Engineer: The target is uroporphyrinogen-III synthase from Lachnospiraceae: MEVPAIATVPYMQQPGIRRALDQLEDYSWVVFTSQVGVRIFFEEMAENDVDVRRLSGVHLAVIGEGTRKALRERGILADLMPEVYEGEALAEALIRQGIRGKKILIPRAAKGNQMLVPMLEGAGAYVEDLPIYETVYRECQSIDLKEEFAGGRIDCVVFTSASTVDGFAAVTGGIDYKKVKAACIGRQTQERARQYGMQCYVAEKATIDSLVELTERIKEDEKETQKIKRM
The starting binder is a nanobody, numbered sequentially along its chain: QVQLQESGGGLVQAGGSLRLSCAASGSTFGIESMGWYRQAPGKQREFVAISADDKTLYAGSVKGRFTISRDNAKNTVYLQMNSLEPEDTAVYYCNVWDYGFRYWGQGTQVTVSA

Modelled complex:
């Protein structure tokens, strides 16, 4: 029997994001290492009433084509992308632009490439490495899922197969499944989660990135509902 | 929360050697990388060296003279500083990443006299 891997994408409560947005014009570069980093950063800009035109003097670097496309979908063209989609190659590309004394913001996952920041700082840049999200894949036996759920540390649960839904249910018996938001990779997984009574959502594509995007859409739908109630 | 204990600083004559150490405790997720930065009076803090898994990186000004090493069982990083020059005089700070968050030591003074 497969033990489920839960995937959580907690939106990190990060006071540094507000501070960075208040000082956005001070950065020479903003560096994105994922599509999720782009989405969350721009959602934070919108949530804090920060107009995209405040980036007009700031150069944007992306790690690869997927991240570049995320910017393009917002009408923004990246200024720099490395030939190899790796953190070290991104650092080398930035260094070639002349970054000594420059301030660089990196809004990214909490766990990322370990060499990117030291390489930029070794070349004389002032780097603000800002963890704004995480993707956590954990086997259930090492985590008390009931406690994590009750503690509000799980935004939603990502399921990559029907058997991962069954595995989640096996270790979480007794929780209120109507409160579980299930981000599912496909229809078969969605149907299984529905059978347990979960709030089910299905990704547009069967990819981890699409699942992460779905979790952000689920969060956005909750914010929209709260706006309607206040009206 | 990670706590860092540095030691090994002091006064040394030019051409001499010192070995710094930094022990990390309180890690919840396992220390990803450990390294050293330094700050001379009136200057910005600058990178010295880092050890991350199977890779090391040195600032150009110390390469060949300084060696970083690490004891993962003790969560301790070392900086062997040889052929010290007066320009190496600074407060040396231990720096670690635990789950993407950076932690800094209190610093240890290294003074290299002519």

Analyst: All structures and outcomes here are computed predictions, not measurements.

Engineer: Does Ile50Phe, in the binder's CDR2, favour binding or disfavour it?

Analyst: It is predicted to favour it, and becomes the running best. Isoleucine rests against the target's Pro118, while phenylalanine also reaches Gln114 and Met115. The broad ring probably covers more of this largely nonpolar helical surface.

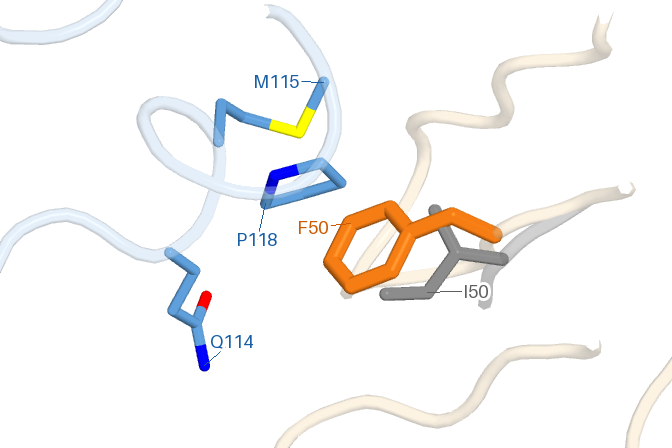
Ile50Phe, with the old side chain gray, the new one orange and target residues Gln114, Met115 and Pro118 blue. In every panel, a dashed line is a polar contact in that particular model; the description keeps to bonds found in a majority of the models.

Engineer: Do Phe50Gly and Leu57Ile together, both in CDR2, improve affinity?

Analyst: No, predicted affinity drops sharply, and the model cannot place the binder reliably. Glycine removes the ring, and isoleucine reshapes a side chain lying against the target's Pro118 and Met119. Either could be responsible, and Phe50 and Leu57 both stay.

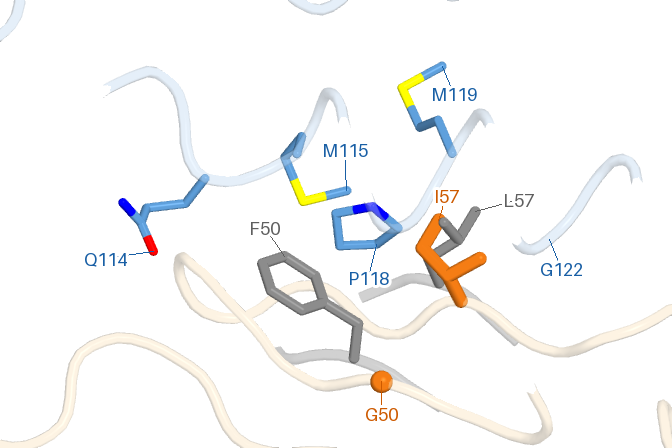
Phe50Gly and Leu57Ile near target residues Gln114, Met115, Pro118 and Met119.

Engineer: Does Leu57Trp alone improve or worsen binding?

Analyst: It worsens predicted binding greatly, leaving no dependable pose. Leucine seems to fit closely against the target's Pro118 and Met119, where tryptophan may be too bulky. The running best stands.

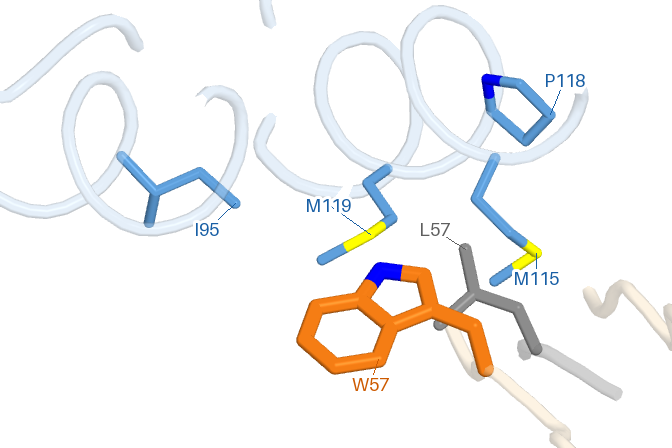
Leu57Trp near target residues Met115, Pro118 and Met119.

Engineer: Is Arg102Met, in CDR3, a gain-of-binding variant?

Analyst: No, it is predicted to lose heavily, with no convincing complex, so arginine stays. Arg102 forms a salt bridge with the target's Glu121. Methionine is long but uncharged, and losing that pairing is the likely cost.

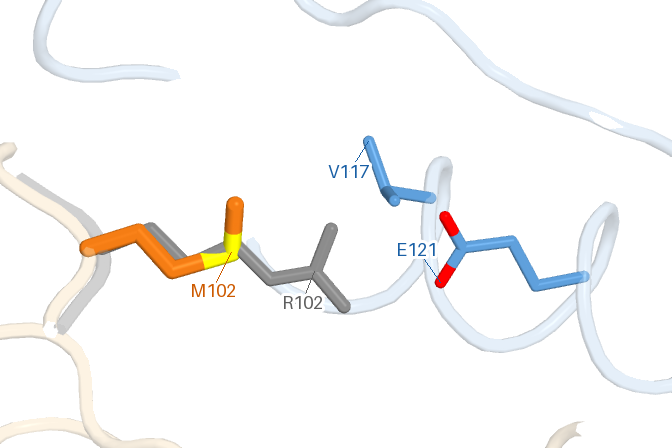
Arg102Met overlaid on the earlier pose, near target residues Val117 and Glu121.

Engineer: With Phe50Ile and the CDR3 substitution Tyr99Trp, would the binder hold on more firmly?

Analyst: No, much less firmly in the model, so neither is kept. The pose shifts. Trp99 retains tyrosine's contact with the target's Lys111 and adds Tyr137 and Ile208, while binder Glu32 meets Gln114. However, position 50 loses Gln114, and binder Lys55 loses Met115. Reverting to isoleucine probably hurts, so tryptophan's share is unclear.

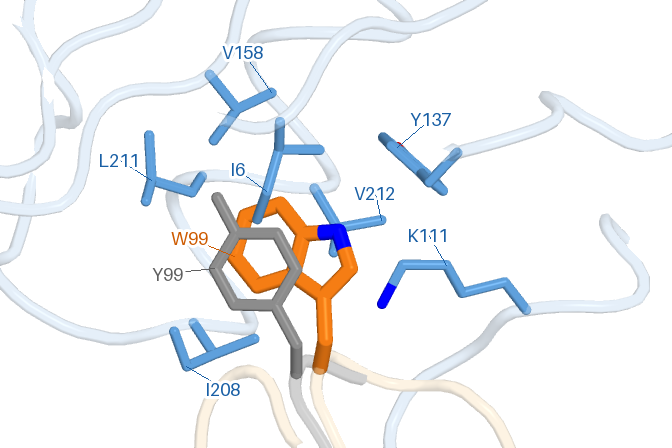
Tyr99Trp near target residues Lys111, Tyr137 and Ile208, with the old binder overlaid on the new pose.

Engineer: After Ser33Gln, in CDR1, does the binder bind more or less avidly?

Analyst: More avidly, the prediction suggests, making this the running best. Serine only grazes the target's Gln114, whereas the longer glutamine settles against it. Binder Trp97 also gains a hydrogen bond to the target's Asp129, so part of the benefit may be indirect.

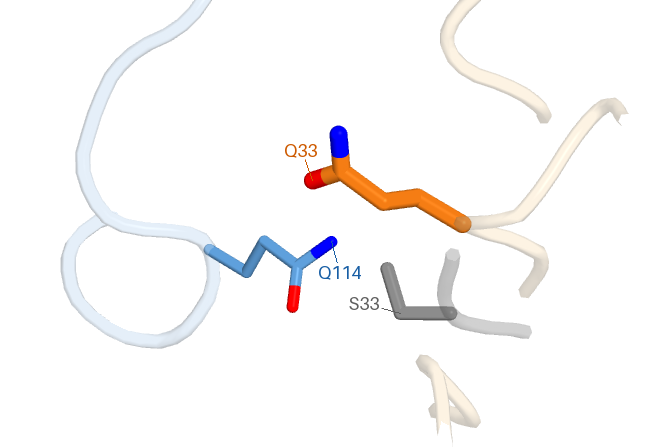
Ser33Gln beside target residue Gln114.

Engineer: Does Tyr99Ile help binding or hinder it?

Analyst: It is predicted to hinder it, and is dropped. Tyrosine here only brushes the target's Tyr11 and Ala110, and isoleucine brushes Ala110 and Glu134. Trp97 loses its hydrogen bond to Asp129, though, so tyrosine may help position the CDR3 loop.

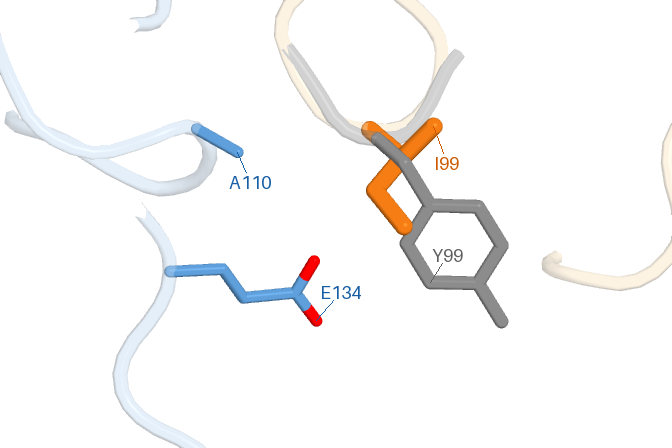
Tyr99Ile near target residues Ala110 and Glu134.

Engineer: Could you tell me whether Tyr99Trp with Arg102His improves affinity?

Analyst: No, computed affinity falls steeply and no reliable pose emerges, so the running best holds. Histidine is shorter than arginine and mostly neutral, a poor partner for the target's Glu121. That could suffice, but tryptophan's effect cannot be separated out.

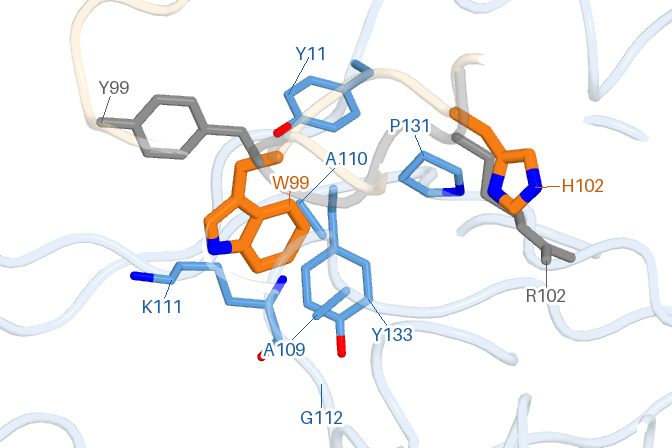
Tyr99Trp and Arg102His overlaid on the earlier pose, near target residues Tyr11, Ala110 and Lys111.

Engineer: Is binding better or worse with Phe50Leu?

Analyst: It is predicted to be far worse, with the binder's placement uncertain. Leucine is hydrophobic too, but presumably cannot match the flat ring against the target's Met115 and Pro118. Phe50 stays.

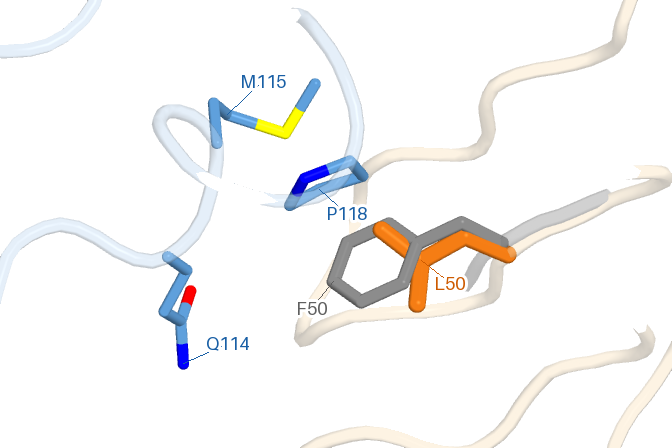
Phe50Leu overlaid on the earlier pose, near target residues Gln114, Met115 and Pro118.

Engineer: Should Tyr99Phe with Arg102Phe count as a gain in binding?

Analyst: No, the model gives a large loss and no trustworthy pose, so both are discarded. Position 99 gives up only a hydroxyl, while position 102 gives up the charge that pairs with the target's Glu121. Given Arg102Met, I suspect the latter, though this variant does not isolate it.

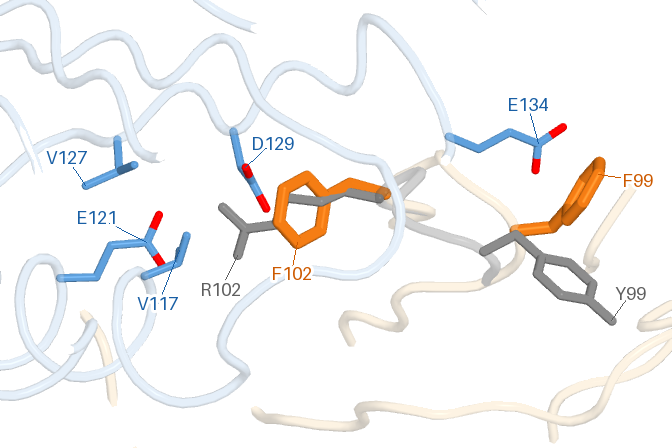
Tyr99Phe and Arg102Phe overlaid on the earlier pose, near target residues Val117, Glu121 and Glu134.

Engineer: Would Glu32Leu in CDR1 and Lys55Arg in CDR2 give a firmer hold?

Analyst: No, the predicted hold is about as firm as before, and the running best is unchanged. Glu32 only skims the target's Gln114, and leucine makes no lasting contact. Arginine, also positive, preserves lysine's salt bridge to Glu88 and its contact with Met115. Binder framework residue Phe47 loses contact with Pro118, with no evident net cost.

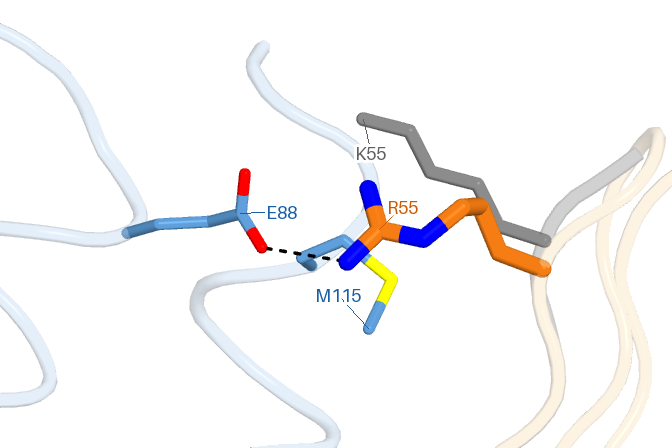
Lys55Arg beside target residues Glu88 and Met115.

Engineer: Is binding more or less avid after Tyr99Phe and Phe101Val, both in CDR3?

Analyst: Much less avid, by prediction, so neither carries forward. Phe99 lies against the target's Lys111, but Val101 seems too short to keep phenylalanine's contacts with Tyr11 and Pro131. Elsewhere, binder Phe47 loses Pro118, Ala52 loses Gln114, and Trp97 loses its bond to Asp129. The missing ring at 101 is a plausible cause, though unproven.

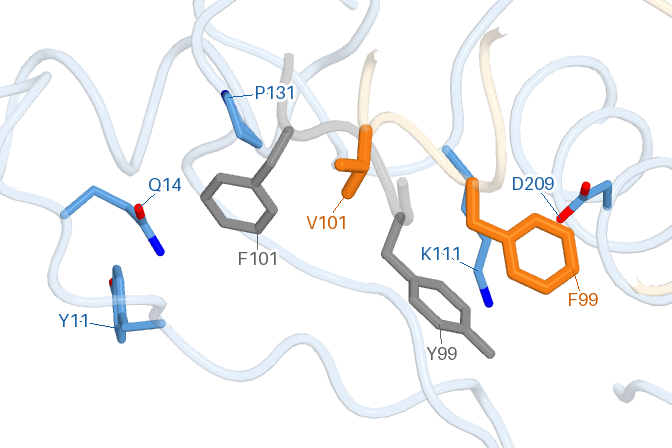
Tyr99Phe and Phe101Val near target residues Tyr11, Lys111 and Pro131.

Engineer: Is Phe50Met favourable or unfavourable for binding?

Analyst: Strongly unfavourable in the prediction, which finds no settled pose, so phenylalanine remains. Flexible methionine, like isoleucine and leucine, lacks the rigid aromatic face that the target's Met115 and Pro118 appear to prefer.

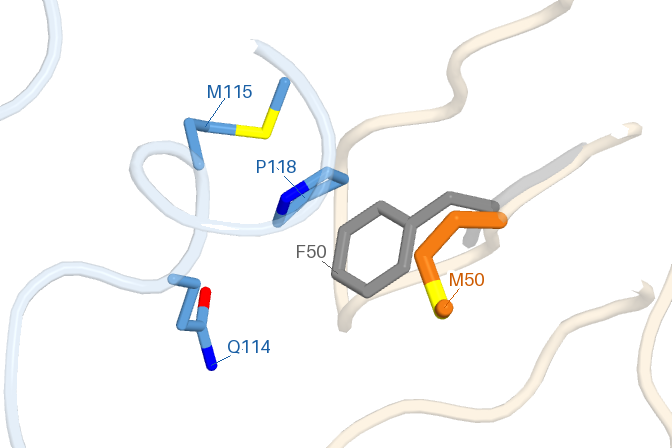
Phe50Met overlaid on the earlier pose, near target residues Gln114, Met115 and Pro118.

Engineer: Do Ala52Gly and Asp53Thr, in CDR2, raise affinity?

Analyst: Yes, predicted affinity improves, and this becomes the running best. Glycine gives up most of alanine's contact with the target's Gln114. Threonine, however, hydrogen-bonds to Gln114, including through the backbone, where aspartate hardly reached it. Those bonds may explain the gain, or glycine may let the loop adjust; neither substitution appears alone.

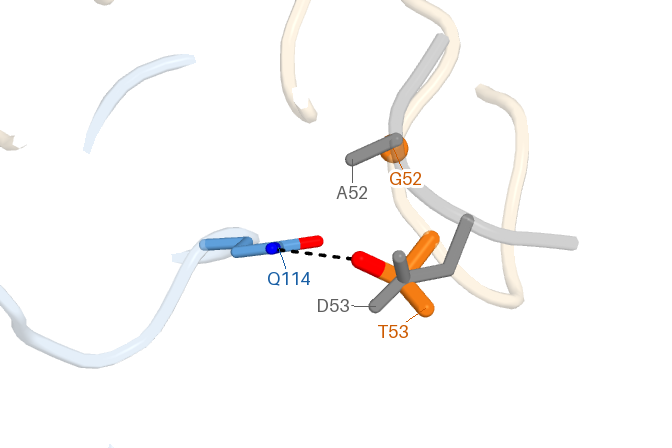
Ala52Gly and Asp53Thr beside target residue Gln114.

Engineer: Which design is best overall?

Analyst: That one, carrying Ser33Gln, Ile50Phe, Ala52Gly and Asp53Thr. It is predicted to bind far better than the start, with a confidently modelled interface: QVQLQESGGGLVQAGGSLRLSCAASGSTFGIEQMGWYRQAPGKQREFVAFSGTDKTLYAGSVKGRFTISRDNAKNTVYLQMNSLEPEDTAVYYCNVWDYGFRYWGQGTQVTVSA

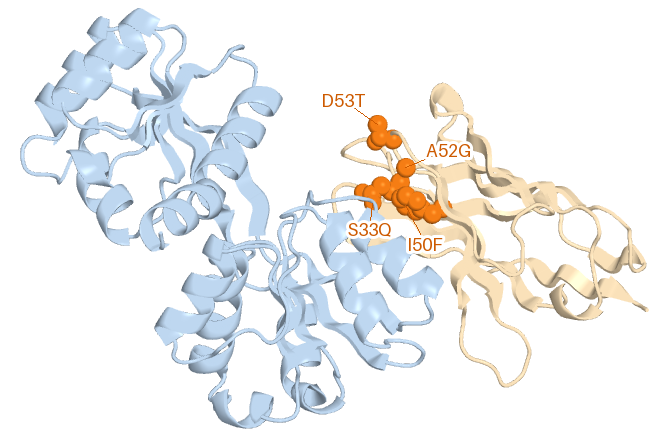
The final complex, with the target pale blue, the binder pale orange and side chains that differ from the start as orange spheres.

Engineer: What does this target want from a binder?

Analyst: The predictions favour nonpolar cover for the target's Met115, Pro118 and Met119, from an aromatic Phe50 and a moderately sized Leu57, with Phe47 alongside. Target Gln114 suits neutral polar partners: Gln33, and Thr53 in the company of Gly52.

They also favour positive side chains opposite the target's acids: Arg102 at Glu121, which framework Tyr37 also hydrogen-bonds, and lysine or apparently arginine at 55 for Glu88. In CDR3, the best design keeps Trp97 against Val117 and Asp129, Tyr99 against Ala110, Lys111 and Glu134, and Phe101 against Tyr11 and Pro131.

The predictions argue against non-aromatic residues at 50, tryptophan at 57, isoleucine at 99, losing the charge at 102 and, less certainly, shrinking position 101.